The target was Carrier domain-containing protein, from Planctomycetota.

Target sequence: MNSPHPSKEKPIVHQDRCPLCEAEVHVEPTALFGDMNCPSCDQKLWYLNAADSARFFEHQTSGELQDRAISFIAERLEVDKTQLAANPKMINELETDSLEALEMIMDLEEELGFV

Starting minibinder: HLLMVRKLEKFIDQKLKDLDEEVKGKSNKEKVRLMEDAYRELMRELKKVVRIMRRAHKEGKIKSPKEYQKISDGLQKQYKKLMDLRSEIARVAQ

Predicted complex (target, then binder):
């Protein structure tokens, strides 16, 4: 997926699967997003974790999507964007209400075009 | 408030059941279109109820933490059903 994303084209969402080799990938649900390498093909991915599943993106080509997601989360949770980007697990220390978290995830998916 | 969550659950379950019947005999392309349309509709309805319950909670209209937790659990259960639908859409689109 070689972006630029100058318009609102919807990204292809690979739920629980690597977008490069299609192997199933499971992420421990301790952070909303983060970096990892695919355990099958070792390519660098960015993941967005929601409920008990994750969406995976090729790290090299998803920078704009990553930035938009992190900005959205930081604004919604009223935390510093730079700190959030450097330490996504900081959101686990917030006492975010469970429906507030769900609403944020649903709004984020709509913002990013995940349908 | 719990009644609204139960009504939503019945609505979602009925729509998913109707979708299962509607896709019978259709090509994979048509199945995907129908499932995506249902997904978008059901996500909109779920989000409306989530927002209503968040507002009610913020306004102090849900008086028990246990009642709020039951509402939250019920709504997250519906979200999971829709994520299962999204996974099925991806599977059929292959």
């Amino acid at each position: 997926m070689n972006s630029p994303h100058p318009s609102k084209e919807k990204p292809i969402v690979h739920q629980d699967r690597c977008p490069l080799c299609e192997a199933e990938v499971h992420v421990e649900p301790t952070a909303l997003f983060g970096d990892m390498n695919c355990p099958s093909c070792d390519q660098k991915l960015w993941y967005l974790n929601a409920a008990d599943s994750a969406r995976f993106f090729e790290h090299q080509t998803s920078g704009e999507l990553q930035d938009r997601a992190i900005s959205f989360i930081a604004e919604r949770l009223e935390v510093d964007k730079t700190q959030l980007a450097a330490n996504p697990k900081m959101i686990n220390e917030l006492e975010t209400d469970s429906l507030e978290a769900l609403e944020m995830i649903m709004d984020l998916e709509e913002e990013l075009g995940f349908v | 408030h719990l009644l609204m969550v139960r009504k939503l659950e019945k609505f979602i379950d009925q729509k998913l059941k109707d979708l299962d019947e509607e896709v019978k005999g259709k090509s994979n392309k048509e199945k995907v279109r129908l499932m995506e349309d249902a997904y978008r509709e059901l996500m909109r309805e779920l989000k409306k109820v989530v927002r209503i319950m968040r507002r009610a909670h913020k306004e102090g209209k849900i008086k028990s933490p246990k009642e709020y937790q039951k509402i939250s659990d019920g709504l997250q259960k519906q979200y999971k059903k829709l994520m299962d639908l999204r996974s099925e859409i991806a599977r059929v689109a292959q």

No binder here was made or tested; all structures and binding effects are computed predictions.

## Variant 1: L46→R/Y79→M/Q94→N

Binder L46, in helix 2, rested on target M106. Y79, in helix 3, lay against target A51, L102 and M106 and hydrogen-bonded to E109, while loop residue Q94 grazed target E22. What these edits produced was far weaker predicted binding. No reliable docking arrangement emerged, perhaps because a charge and a lost ring together disrupted the nonpolar contact. The starting design remained the baseline.

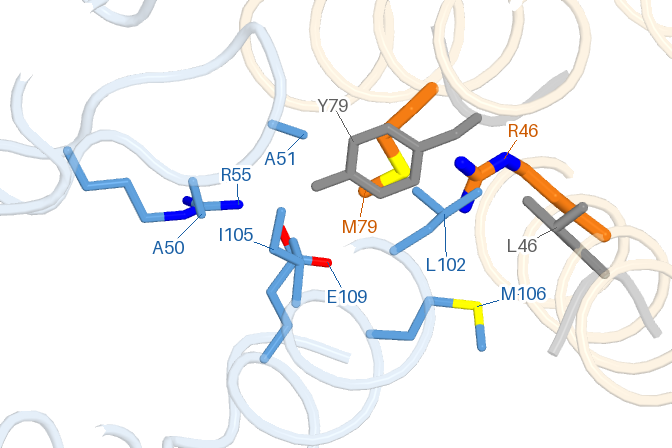
Y79→M and L46→R near target L102, M106 and E109, with old side chains gray, new ones orange and target residues blue. Only one of the repeated predictions is pictured each time, with dashes for its possible hydrogen bonds; the text follows the consensus of the predictions, so the two can differ.

## Variant 2: Y68→L/R86→K

In binder helix 3, Y68 hydrogen-bonded to target D97 and packed against D97 and L99; R86 skimmed target V13, Q15 and F114. Modelling suggested poorer binding, and the baseline stood. L68 kept only the L99 contact. K86 bonded to the target's F114 backbone but lay near R55, whose like charge may have repelled it.

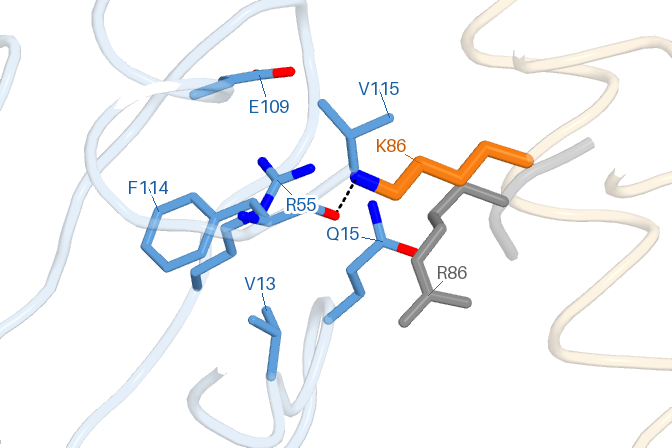
R86→K near target Q15, R55 and F114.

## Variant 3: L46→Q/V50→E/R54→L

Along binder helix 2, L46 touched target M106, V50 touched E103, and R54 touched L99 and E100. The verdict was far worse predicted binding, so the edits were dropped. The complex could not be placed with confidence. Plausibly, glutamine suited the methionine poorly and the new glutamate repelled target E103.

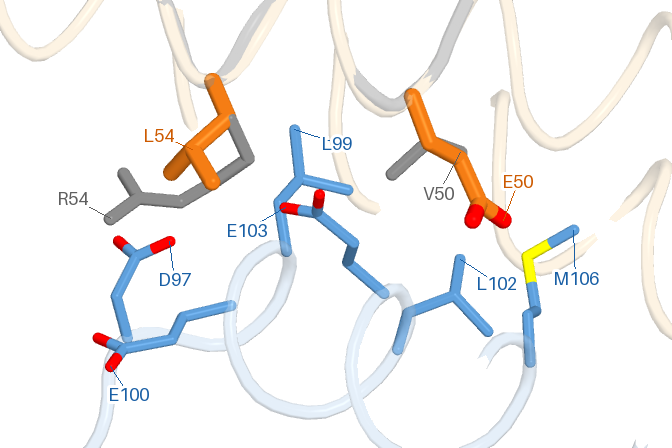
R54→L and V50→E, laid onto the earlier design's pose, near target L99, E100 and E103.

## Variant 4: Y79→R

Binder Y79 combined nonpolar packing with a hydrogen bond to target E109. This edit was predicted to leave the binder less able to bind, and was not kept. Arginine formed a salt bridge with E109 but lost the contacts with target A51, L102 and M106. In this setting, the charge pair apparently did not repay the lost packing.

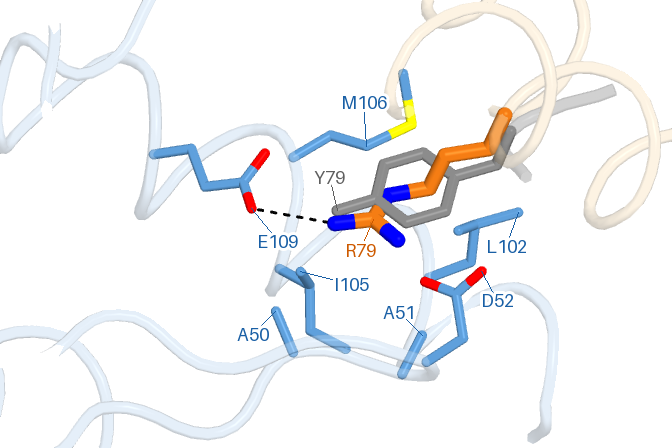
Y79→R near target A51, L102, M106 and E109.

## Variant 5: M83→W/R86→T

Binder M83, in helix 3, brushed target Q15, R55 and E109, and R86 was similarly loose. With these edits, the binder ended up binding better in the prediction and became the baseline. W83 spread over target Q15, A50 and S53 through R55, its backbone bonding to Q15. T86 hydrogen-bonded to Q15 and touched target V115. Broader packing, less positive charge near R55, or both could have helped.

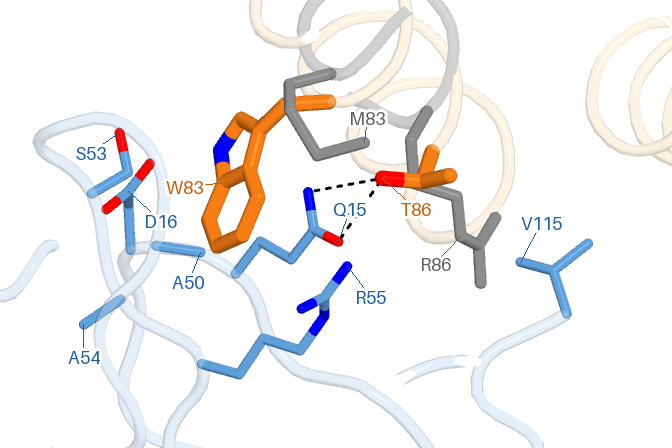
M83→W and R86→T near target Q15, S53, R55 and V115.

## Variant 6: M43→H/Y79→R/W83→M

Binder M43, in helix 2, touched target M106; Y79 and W83 covered neighboring patches around target A50. Incorporating these edits boosted predicted affinity, giving a new baseline.

H43 packed against target M106, E110 and V115 and hydrogen-bonded to E109. R79 paired with E109, touched L102 and bonded to the A50 backbone, despite nearby target R55. M83 kept only the backbone bond to Q15. Since Y79→R alone had hurt, either H43 and T86 changed what arginine could offer or they outweighed its cost.

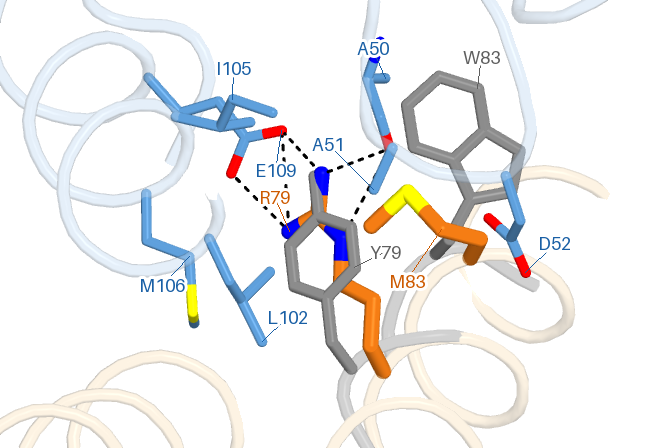
Y79→R and W83→M near target A50, L102 and E109.

## Variant 7: R40→F/R79→V

Binder R40, in helix 2, rested on target V115, and R79 bridged to target E109. The result was weaker predicted binding, leaving the baseline in place. F40 found no stable partner. V79 packed against target A51, L102 and M106, but E109 lost its bonds to both binder positions 79 and 43, possibly leaving its charge poorly satisfied.

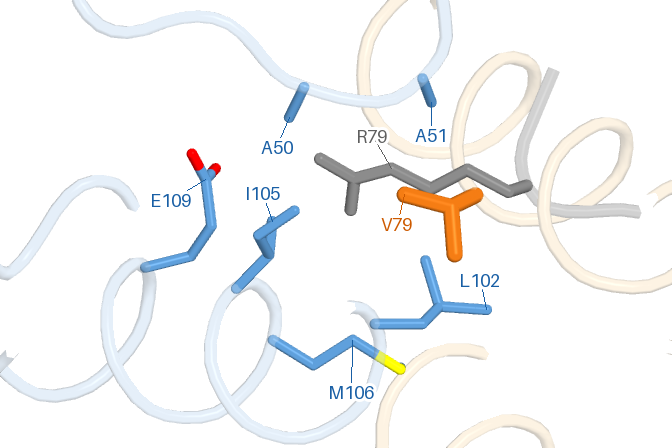
R79→V near target A51, L102, M106 and E109.

## Variant 8: R79→K

Binder R79 engaged target E109, L102 and the A50 backbone. Modelling suggested essentially unchanged binding, and arginine stayed. Lysine preserved all three interactions and added target M106, so a long chain with a positive tip seemed able to do the same job.

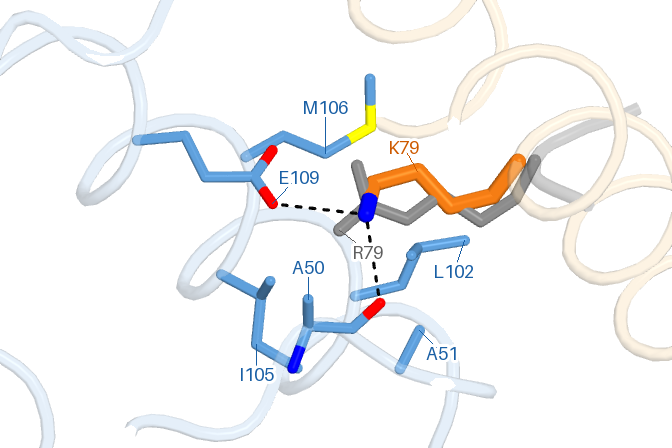
R79→K near target A50, L102, M106 and E109.

## Variant 9: T86→E

Binder T86 hydrogen-bonded to target Q15. This variant was predicted to bind better and became the baseline. Glutamate kept that bond, packed against target V13 and formed a salt bridge with R55. Its length and negative charge probably complemented a site where the original arginine had offered a like charge.

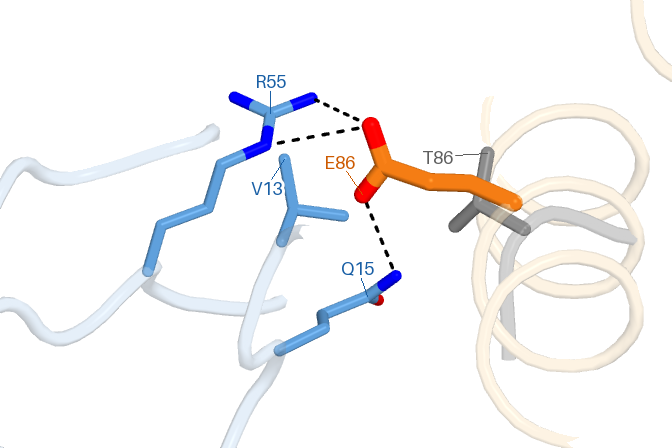
T86→E near target V13, Q15 and R55.

## Variant 10: Y39→H/L46→F/E86→I

In binder helix 2, Y39 touched target V115 and L46 touched M106; E86 engaged target V13, Q15 and R55. The edits were expected to leave the binder less able to bind, and were discarded. H39 still touched V115 and F46 added target L102, but I86 only grazed Q15 and R55. Losing glutamate's polar bonds was a likely cost.

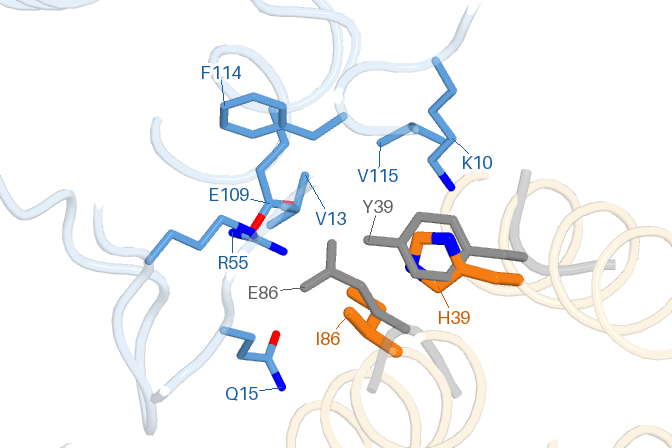
Y39→H and E86→I near target Q15, R55 and V115.

## Variant 11: K47→H/Y68→R/L75→V

Binder K47, in helix 2, touched target M106 and formed salt bridges with D107 and E110. Y68 engaged target D97 and L99, and L75, in helix 3, also touched L99. The binder ended up with about the same predicted binding, so the baseline held. H47 hydrogen-bonded to both acids, perhaps standing in for lysine, and V75 retained L99. R68 had no lasting contact, a loss whose apparent harmlessness the contacts did not explain.

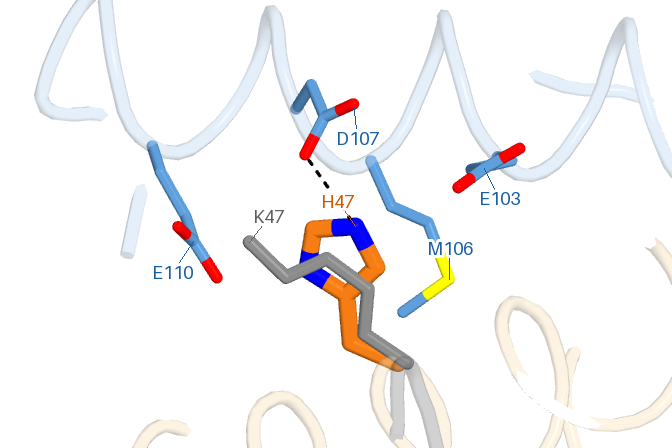
K47→H near target M106, D107 and E110.

## Variant 12: K47→V/R51→E/R79→M

Three basic binder residues paired with target acids: K47 with D107 and E110, R51 in helix 2 with E103 and D107, and R79 with E109. Incorporating the edits reduced predicted affinity, and none was kept. V47 and M79 made only nonpolar contacts, while E51 faced target E103 with the same charge. Removing so much charge complementarity at once was the probable cause.

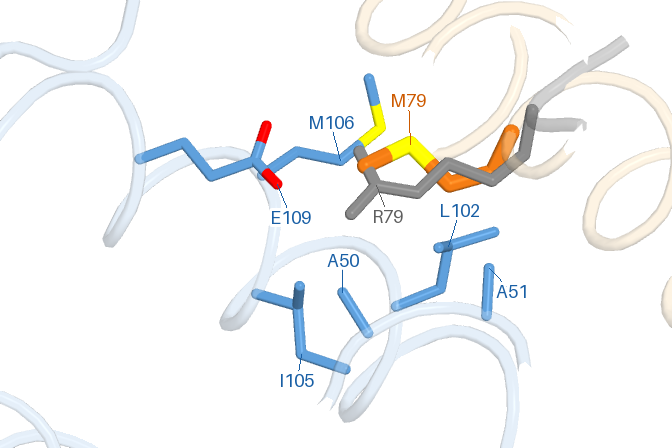
R79→M near target A51, L102, M106 and E109.

## Variant 13: K47→L/M83→H/E86→K

Binder K47 paired with target D107 and E110, M83 engaged Q15, and E86 paired with R55. These edits produced weaker predicted binding and were set aside. L47 packed against target E103 and M106, H83 made only glancing contacts, and K86 bonded to the target's F114 backbone. Lost salt bridges on both binder helices probably contributed.

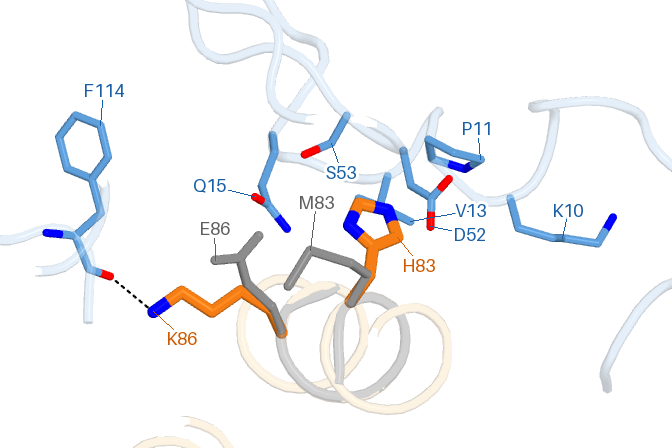
M83→H and E86→K near target Q15, S53 and F114, with the old binder laid onto the new pose.

## Variant 14: E86→R/Q94→D

Binder E86 bonded to target Q15 and R55, whereas Q94 scarcely reached target E22. Modelling suggested poorer binding, and the baseline stood. R86 merely packed against Q15, and D94 made no consistent contact. Because position 94 had been so peripheral, the charge reversal at 86 was the likelier cause.

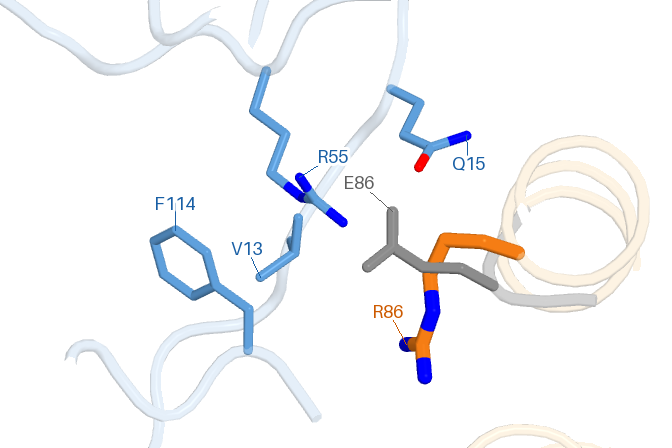
E86→R near target V13, Q15 and R55.

## Variant 15: E86→N/S87→D/I89→L

In binder helix 3, E86 paired with target R55 and shared Q15 with S87, while I89 grazed target K10. The predicted outcome was worse binding, and the edits were dropped. D87 kept the Q15 bond and L89 reached target I12, but N86 hardly engaged its neighbors. A shorter, neutral amide apparently could not replace glutamate.

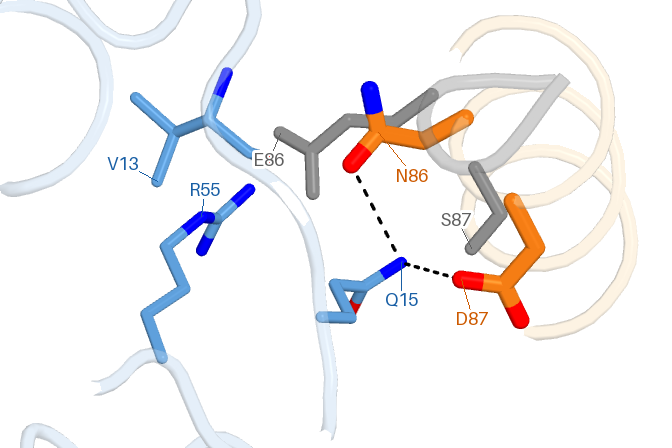
E86→N and S87→D near target V13, Q15 and R55.

## Variant 16: E36→D/H43→Q/R54→M

In binder helix 2, E36 skimmed target K10, H43 engaged M106, E109, E110 and V115, and R54 touched E100 and paired with E103. The variant was predicted to be less able to bind and was not adopted. D36 had no stable partner, Q43 kept only V115, and M54 gained target L99 but lost the salt bridge. Thinner contact with the acidic target helix may have been responsible.

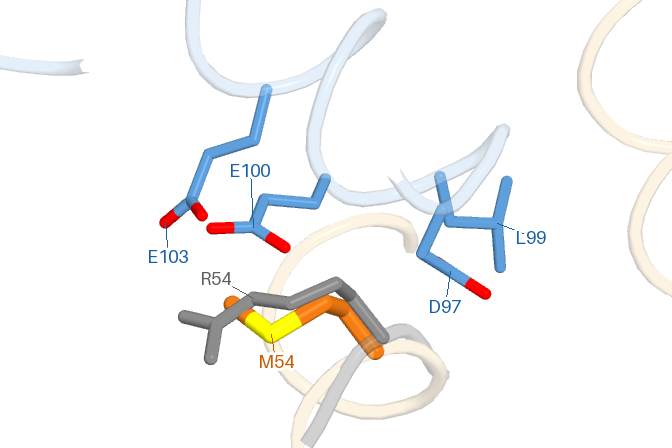
R54→M near target L99, E100 and E103.

## Variant 17: Q76→N/R79→L

Binder Q76, in helix 3, brushed target A51, S98 and L102, and R79 bridged to E109. The binder ended up binding about as well as before in the prediction, and the baseline was retained. N76 packed against target L102, and L79 against A51, L102 and M106. Packing may have offset the lost salt bridge, which evidently was dispensable here.

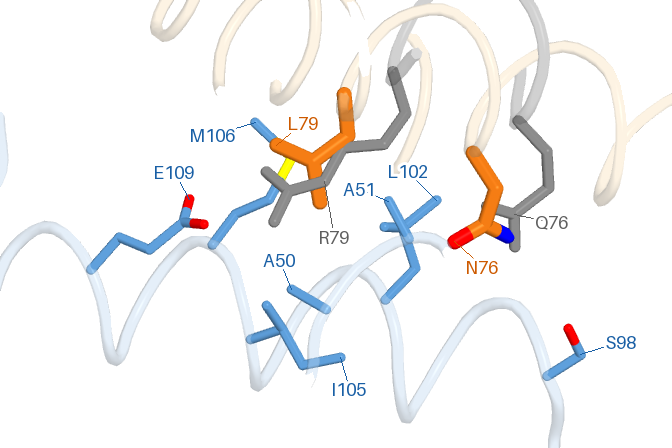
R79→L and Q76→N near target A51, L102 and M106.

## What the target favored

The best design was variant 9, carrying M43→H/Y79→R/R86→E relative to the start. Its interface was modelled confidently, and its predicted binding was far better.

Final sequence: HLLMVRKLEKFIDQKLKDLDEEVKGKSNKEKVRLMEDAYRELHRELKKVVRIMRRAHKEGKIKSPKEYQKISDGLQKQRKKLMDLESEIARVAQ

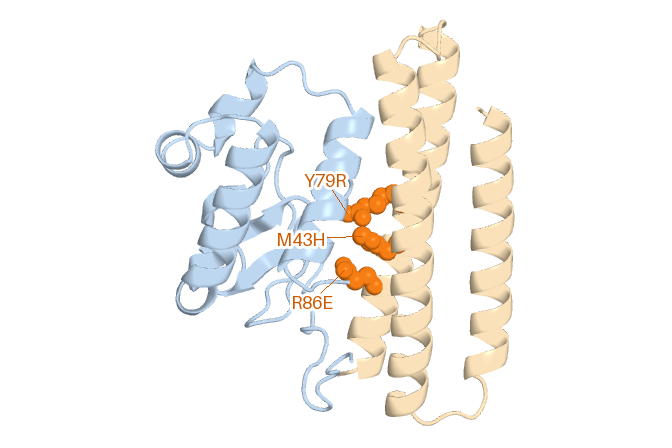
The final complex, with the target pale blue, the binder pale orange and side chains that differ from the start as orange spheres.

The predictions favored nonpolar packing bordered by complementary charges. Binder L46, V50 and L75 covered target L99, L102 and M106, while K47, R51 and R54 met target E103, D107 and E110. Histidine at binder position 43 combined packing with a bond to target E109, and appeared tolerable at 47. At binder position 86, glutamate was preferred, reaching target Q15 and R55.

Binder position 79 depended on context: arginine or lysine served alongside H43, as did leucine when accompanied by N76. Tryptophan at 83 and tyrosine at 68 did not appear essential.

The predictions argued against polar or charged replacements at binder positions 46 and 50, against stripping the basic residues that faced the target's acids, and against a positive charge at 86. These cautions came from combined edits, so each residue's share remained uncertain.